Engineer: How does a small protein grip a surface that mixes an exposed strand edge, aromatic side chains and scattered charges? That is the problem posed by [ribosomal protein bS18]-alanine N-acetyltransferase, and we start from an 88-residue minibinder.

Target sequence: MRKEDLPDVLVIESLSFAEPWTDEMFVHELDSERFAASLVARADQGTGERIVGFLCAWIFSGELHINNLAVHPRYRGRGVASQLMDAILTCAYAKHVTVGYLEVRASNEAAAALYQSYGFQPIGRRRNYYEHPREDAIVMRRQPF

Starting binder sequence: GIRVERVSQDELIDLLGEAAGEKFREEMKALYRELREELDAIMDGEDSEEEKNAKKRAAFDRNKKKQRRAMAKHGVDLDAVAAGLADQ

Here is the predicted structure of the unmutated complex.
């Protein structure tokens, strides 16, 4: 079994292979960098699997920080972002996270709506946080978890 | 169907670097090493837990800003990167 096959398979195989949902085991195996929780979404393409999305997050001090979430344009509206969000929240619960944070482009209403459906609410704004193009970020927080 | 899986941070950087290039990979890996070293030093220190948490948050905030700058510098954005990943 390769490391890139671990996210959802690891969760299932934890129930059958090692202590299920153990915070230490999950953190130690994937946290050789201590805090990063990185996910990819793959689609079956007939010629093999293809990566169609990813999520980069940091978990530290009881906090989840979602730094990046991207979905291939041809796979949008097909539940990819939701599956990535479900997986990272499962990881966050296992690590006893109590609050989550993220930033989103002020113009990105679809992403904001997705995050709101997962309990994140706007709490602030960072001017000119993004570039190419230059744009404000909306800061969103989920609390309680 | 769609399957979600965990990857290491190094694996994710390698995947993103297939679209963005080797300089992007090098810069991102260096930023994660820098953050890891800062976090290790904080955790090994004798500060109170509250002081350690404050120092960790500051280290994360500094590093996140550097990472966002590196992504902008190398033309990495969420849509372009995801499109490149699908072609793999």
């Amino acid at each position: 079994m390769r490391k890139e096959d671990l996210p959802d398979v690891l969760v299932i195989e934890s129930l059958s292979f090692a202590e299920p949902w153990t915070d230490e085991m999950f953190v130690h195996e994937l946290d050789s960098e201590r805090f990063a929780a990185s996910l990819v979404a793959r689609a079956d393409q007939g010629t093999g699997e293809r990566i169609v999305g990813f999520l980069c997050a940091w978990i530290f001090s009881g906090e989840l920080h979602i730094n990046n979430l991207a979905v291939h344009p041809r796979y949008r509206g097909r539940g990819v972002a939701s599956q990535l969000m479900d997986a990272i929240l499962t990881c966050a619960y296992a690590k006893h996270v109590t609050v989550g944070y993220l930033e989103v482009r002020a113009s990105n209403e679809a992403a904001a709506a997705l995050y709101q459906s997962y309990g994140f609410q706007p709490i602030g704004r960072r001017r000119n946080y993004y570039e190419h193009p230059r744009e404000d970020a909306i800061v969103m927080r989920r609390q309680p978890f | 169907g769609i399957r979600v899986e965990r990857v290491s941070q190094d694996e994710l950087i390698d995947l993103l670097g297939e679209a963005a290039g080797e300089k992007f990979r090098e810069e991102m890996k260096a930023l994660y090493r820098e953050l890891r070293e800062e976090l290790d030093a904080i955790m090994d220190g004798e500060d109170s837990e509250e002081e350690k948490n404050a120092k960790k948050r500051a280290a994360f905030d500094r590093n996140k800003k550097k990472q966002r700058r590196a992504m902008a510098k190398h033309g990495v954005d969420l849509d372009a990167v995801a499109a490149g990943l699908a072609d793999q």

Analyst: Every structure and outcome here is computed, with no experiment behind it. In the starting model, the binder's opening strand pairs with the target's strand around Val40 and Arg42, while its helices cover the target's Phe35, Phe54 and Trp58. Each trial is compared with the best design so far.

Engineer: Would Glu22Asp make the binder better?

Analyst: Probably not; predicted binding looks unchanged. Position 22, in the binder's second helix, has no lasting contact with the target as either acid, so shortening it has little to act on. The starting design stays.

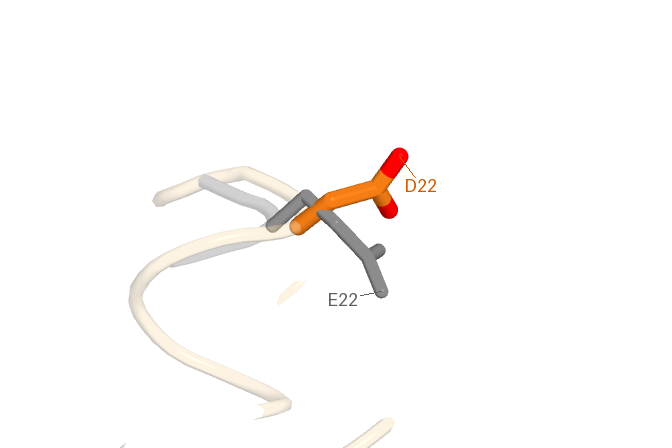
Glu22Asp, with no target residue near enough to draw; close-ups show the old side chain in gray, the new one in orange and target residues in blue. Each close-up shows one of several predicted models, with close polar atoms joined by dashes; a bond that most other predictions lack is treated as absent in the text.

Engineer: What is the binding consequence of Gly1Gln?

Analyst: Binding is predicted to be unaltered, and the mutation is dropped. The binder settles a little differently, but its first residue keeps a backbone hydrogen bond to the target's Asp44, a bond that needs no particular side chain.

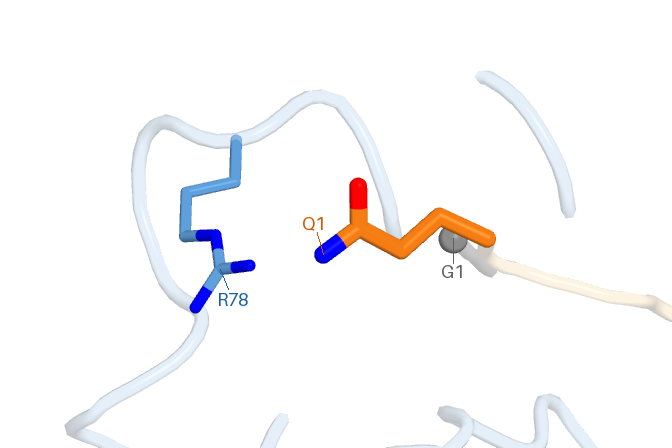
Gly1Gln beside the target's Arg78.

Engineer: Should Asp10Tyr with Gln67Trp go into affinity maturation?

Analyst: They are optional, since predicted binding seems unaffected, and we leave them out. Tyr10 removes a negative charge near the target's Glu33 but finds no steady partner. In the third helix, Trp67 trades glutamine's contact with the target's Trp58 for packing against Cys56 and a hydrogen bond to Asn68. The binder's Tyr32 also loses Trp58, so gains and losses may cancel.

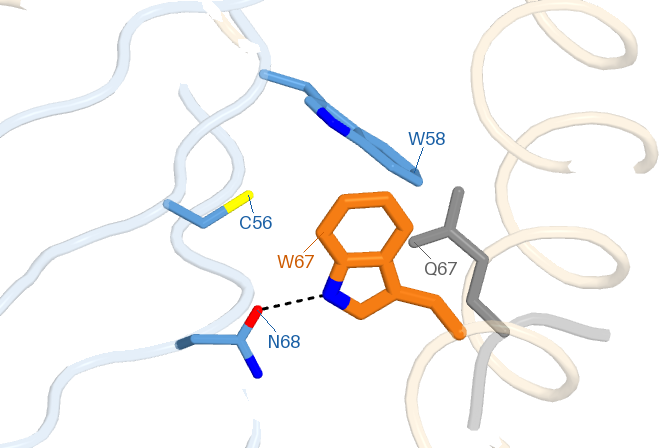
Gln67Trp with the target's Cys56, Trp58 and Asn68.

Engineer: Might Lys64Ser be expected to bind more poorly?

Analyst: Yes, poorer binding is expected, so lysine stays. From the third helix, Lys64 lies against the target's Trp58 and Asn67 and forms a salt bridge with Glu103. Serine only grazes the first two and has no charge for the third. The binder shifts, and its Tyr32 leaves Trp58. The position seems to need length, positive charge or both.

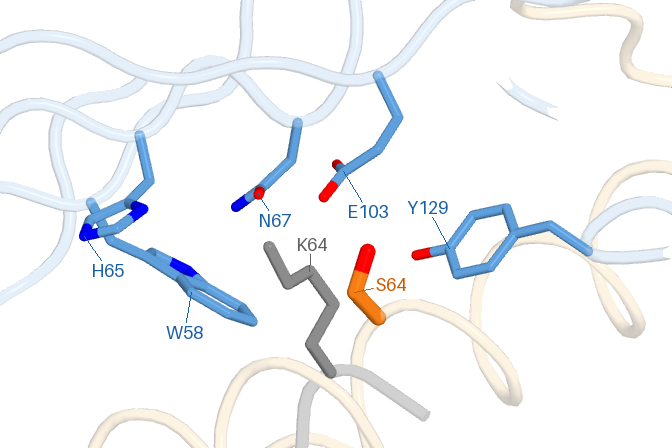
Lys64Ser with the target's Trp58, His65, Asn67, Glu103 and Tyr129.

Engineer: Does Phe60Ile reduce the binder's hold on the target?

Analyst: Yes, the predicted hold is reduced, and we keep phenylalanine. This third-helix ring sits in an aromatic cluster formed by the target's Phe35, Trp58 and its own Phe60. Isoleucine loses all of these and meets His65 instead. It is hydrophobic too, but its shorter, branched shape probably cannot fill the same space.

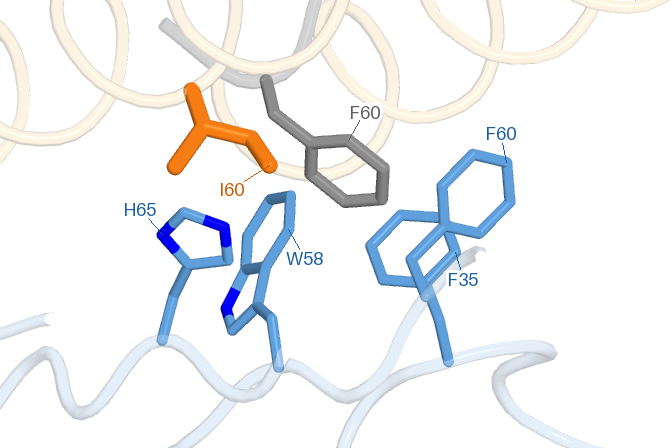
Phe60Ile with the target's Phe35, Trp58, Phe60 and His65.

Engineer: Would Arg36Gln with Lys64Leu improve the binder?

Analyst: Probably not; the prediction looks worse, and neither is kept. Gln36, in the second helix, gives up a salt bridge to the target's Glu33. Leu64 still meets the target's Asn67 but loses Trp58 and Glu103. The pair cannot be separated, though the result agrees with Lys64Ser and hints that a greasy side chain is no substitute for lysine.

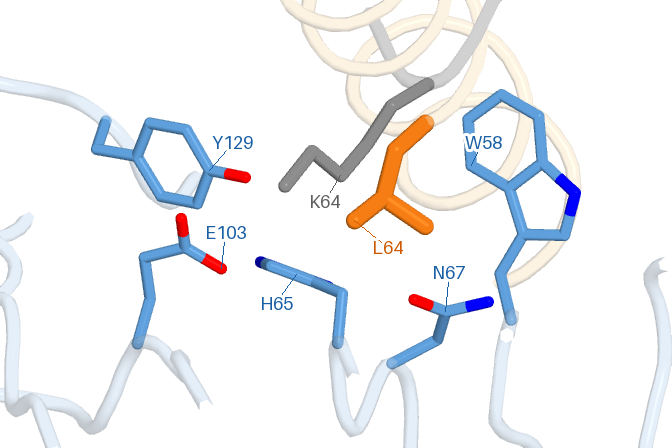
Lys64Leu with the target's Trp58, His65, Asn67, Glu103 and Tyr129.

Engineer: How would you summarise the effect of Val4Ile with Gln9Phe?

Analyst: Reduced binding is predicted, so both are dropped. On the binder's strand, Ile4 keeps valine's contacts with the target's Leu39, Ala41, Gln83 and Leu84. In the first helix, Phe9 loses glutamine's hydrogen bond to the target's Ser38 and its packing against Glu33, and only brushes the surface. More visibly changes at position 9, but either mutation could be responsible.

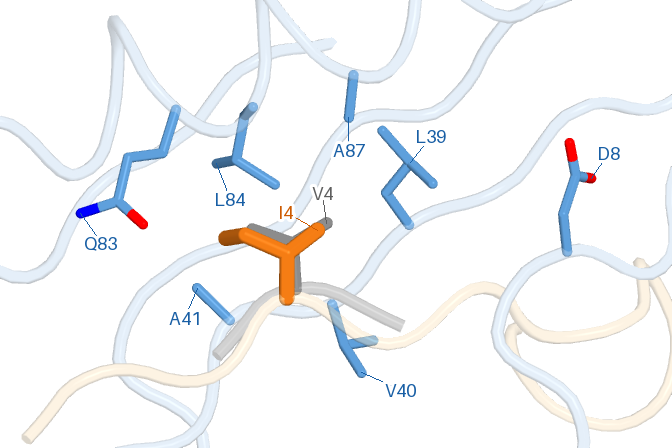
Val4Ile with target residues including Leu39, Ala41, Gln83 and Leu84.

Engineer: Should Leu16Gln with Leu35Phe go forward?

Analyst: No; together they seem to undermine predicted binding. Gln16 still lies against the target's Phe54, but puts a polar amide on that ring. In the second helix, Leu35 touches the target's Phe35 and Trp58, whereas phenylalanine keeps only Trp58. The binder moves, and its Tyr32 loses the target's Phe35 too. Either change could disturb the hydrophobic fit.

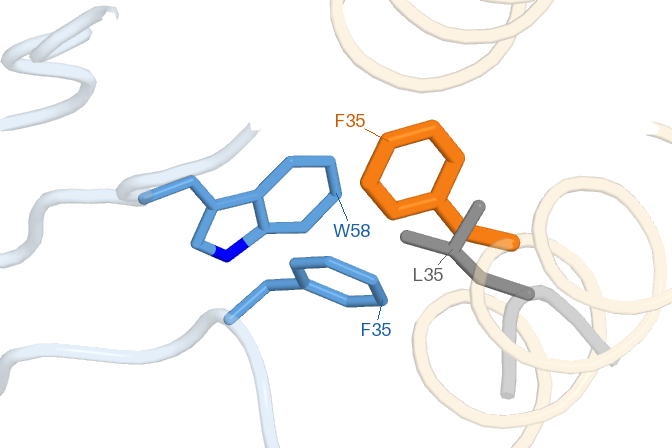
The binder's Leu35Phe with the target's Phe35 and Trp58.

Engineer: Might Arg3Asn be expected to weaken binding?

Analyst: No; predicted binding is similar, and arginine stays. Asn3 loses the salt bridge to the target's Glu49 but keeps the backbone hydrogen bond with Arg42. The strand pairing appears to matter more than that charge pair.

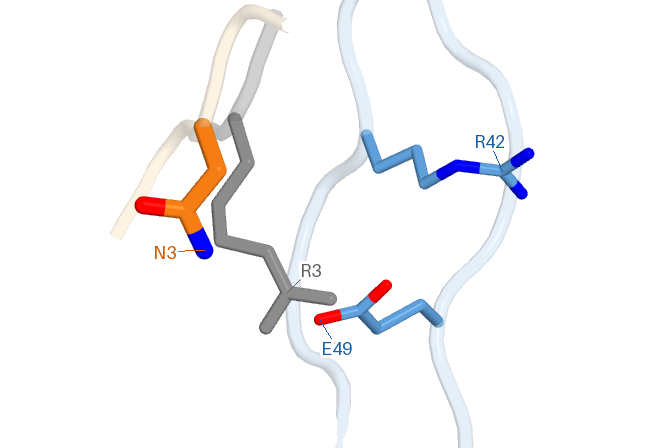
Arg3Asn with the target's Arg42 and Glu49.

Engineer: Does Phe60Met loosen the hold?

Analyst: No, the modelled hold is about the same, so the best design so far stands. Methionine loses the target's Phe35 and gains His65, but unlike isoleucine it still reaches the target's Trp58 and Phe60. That suggests reach matters more here than an aromatic ring.

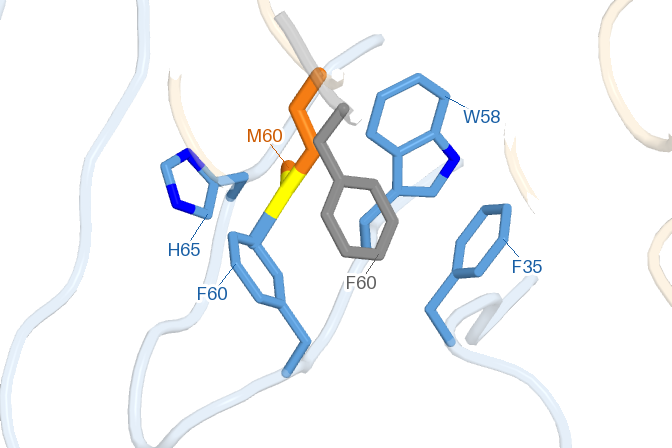
Phe60Met with the target's Phe35, Trp58, Phe60 and His65.

Engineer: Would Gln9Asn with Leu35His be an improvement?

Analyst: Probably not; predicted binding looks worse, and we keep neither. Asn9 retains the hydrogen bond to the target's Ser38 and adds one to Glu33. His35 keeps the target's Trp58 but loses its Phe35, just as phenylalanine did. That repetition casts suspicion on replacing Leu35, although neither trial changes it alone.

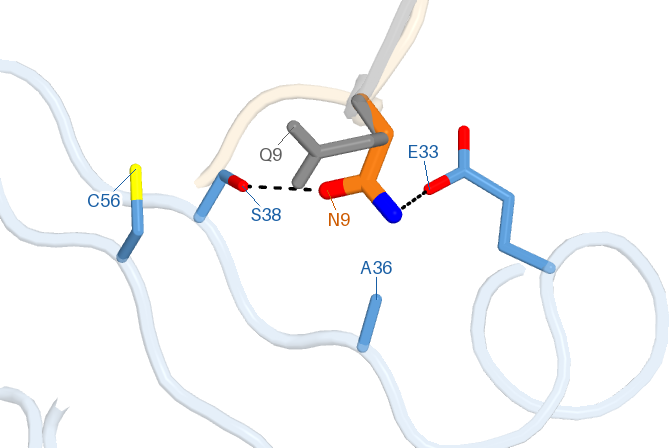
Gln9Asn with the target's Glu33, Ala36, Ser38 and Cys56.

Engineer: What is the consequence of Phe60His with Leu78Val?

Analyst: Predicted binding is essentially unaltered, and the pair is not adopted. Like methionine, His60 keeps the target's Trp58 and Phe60, supporting the idea that these are the partners that count. In the fourth helix, the shorter Val78 keeps the target's Asn68 but loses Phe54, with no net cost apparent for the pair.

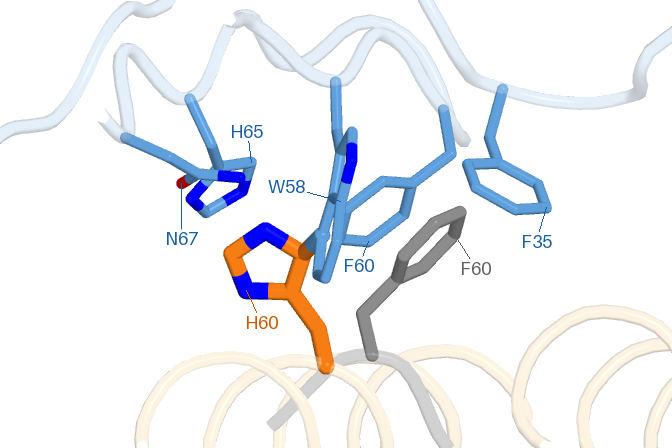
Phe60His with the target's Phe35, Trp58, Phe60, His65 and Asn67.

Engineer: Should Tyr32Gln with Arg36Asn go into maturation?

Analyst: They are optional; modelled binding seems unaffected, so we go on without them. In the second helix, Gln32 gives up tyrosine's packing against the target's Phe35 and Trp58 and its hydrogen bond to Trp58. Asn36 loses the salt bridge to the target's Glu33. The contacts do not explain why this costs so little, and it cautions against blaming earlier setbacks on lost Tyr32 or Arg36 contacts.

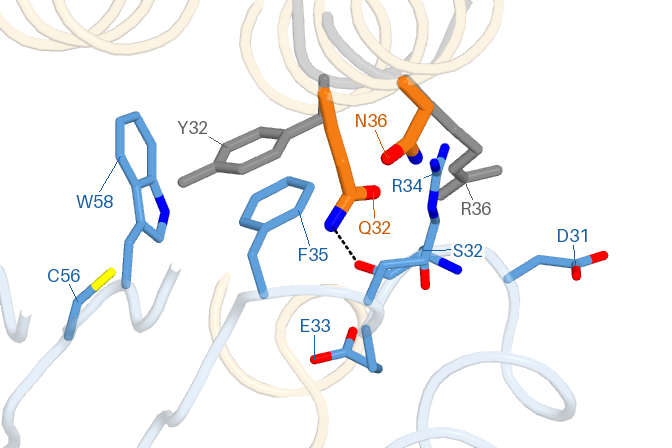
Tyr32Gln and Arg36Asn with target residues including Ser32, Glu33, Phe35 and Trp58.

Engineer: Might Arg6Met with Asp87Ala bind more poorly?

Analyst: No; it is predicted to bind better and becomes the best design so far. On the binder's strand, Arg6 lies against the target's Phe26 and Leu39 with no salt bridge. As the binder repositions, Met6 keeps Leu39 and meets Trp21 and Cys91. An uncharged, flexible chain plausibly suits these nonpolar neighbours better. Position 87 has no steady target contact before or after, but alanine could help indirectly by favoring the fourth helix, so the credit stays with the pair.

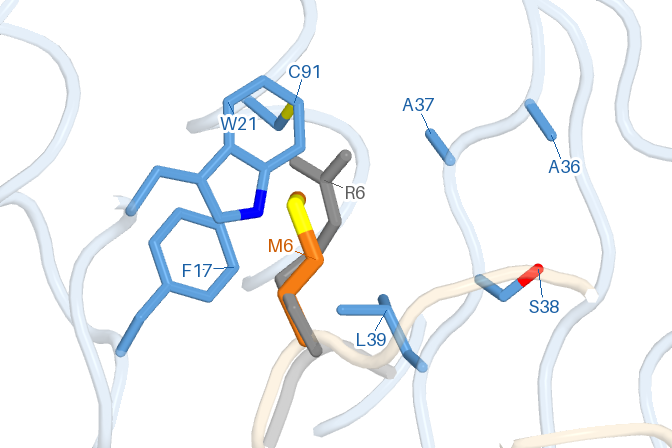
Arg6Met with target residues including Trp21, Leu39 and Cys91.

Engineer: On that new background, does Leu12Tyr reduce the hold?

Analyst: No, the predicted hold becomes firmer, making this the best design so far. From the first helix, Leu12 touches the target's Ser38 and Phe54. Tyrosine keeps both, reaches Cys56 and forms a hydrogen bond with Asn68. Its ring and hydroxyl seem to suit a hydrophobic patch with a polar rim. The accompanying shift may help too, bringing the binder's Val4 to the target's Ala87 and its Leu15 to Phe54, although Met6 leaves Cys91.

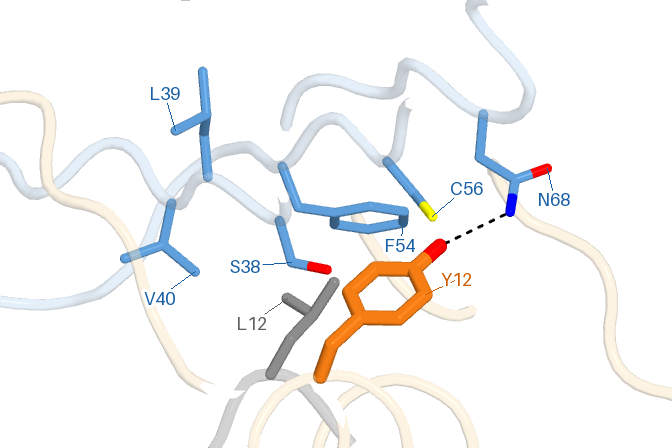
Leu12Tyr with target residues including Ser38, Phe54, Cys56 and Asn68.

Engineer: Would adding Glu5Arg make it better?

Analyst: Probably not; the prediction looks worse, so glutamate stays. On the binder's strand, Glu5 rests against the target's Val40 and Arg42 and forms a salt bridge with the latter. Arg5 keeps the backbone hydrogen bond to Val40, but loses the packing and puts a positive charge beside Arg42. Turning attraction into repulsion is the likely cost.

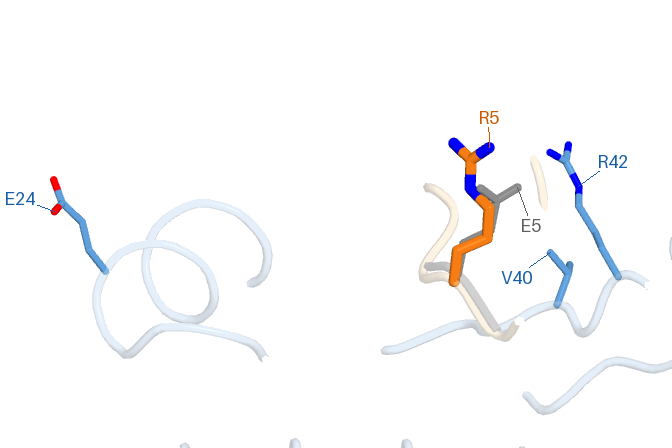
Glu5Arg with the target's Glu24, Val40 and Arg42.

Engineer: Which design is best overall?

Analyst: The one carrying Arg6Met, Leu12Tyr and Asp87Ala. Its predicted binding is far better than the start's, and its modelled interface is confident.

Final binder sequence: GIRVEMVSQDEYIDLLGEAAGEKFREEMKALYRELREELDAIMDGEDSEEEKNAKKRAAFDRNKKKQRRAMAKHGVDLDAVAAGLAAQ

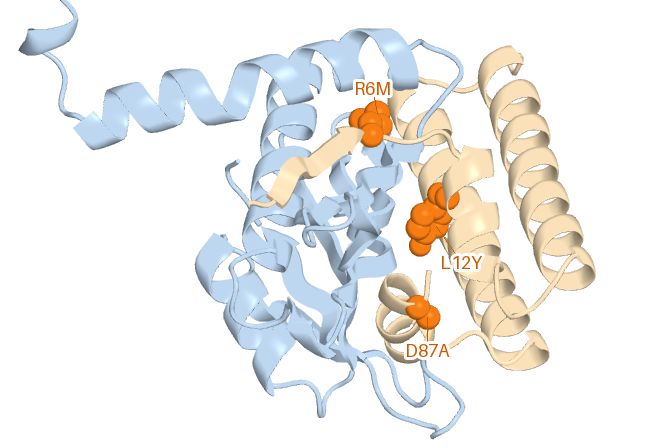
The whole final complex, with the target in pale blue, the binder in pale orange and side chains that differ from the start as orange spheres.

Engineer: So what does this target want from a binder?

Analyst: The predictions favor a strand paired through its backbone with the target's Ser38, Val40 and Arg42. On that strand, they favor an acid at binder position 5, facing Arg42, and probably a nonpolar chain at 6, where methionine ends up against the target's Met25 and Leu39.

On the helices, they favor tyrosine at binder position 12, covering the target's Phe54 and bonding to Asn68. Position 60 seems to need a side chain that reaches the target's Trp58 and Phe60, as phenylalanine, methionine and histidine do. Position 64 favors lysine, spanning the target's Trp58 and Glu103. Leucine at 35 is the cautious choice, though the evidence comes only from paired mutations.

They argue against arginine at 5, isoleucine at 60 and a short or uncharged residue at 64. Binder positions 1, 3 and 22 tolerate the changes tried, but show no predicted gain from them.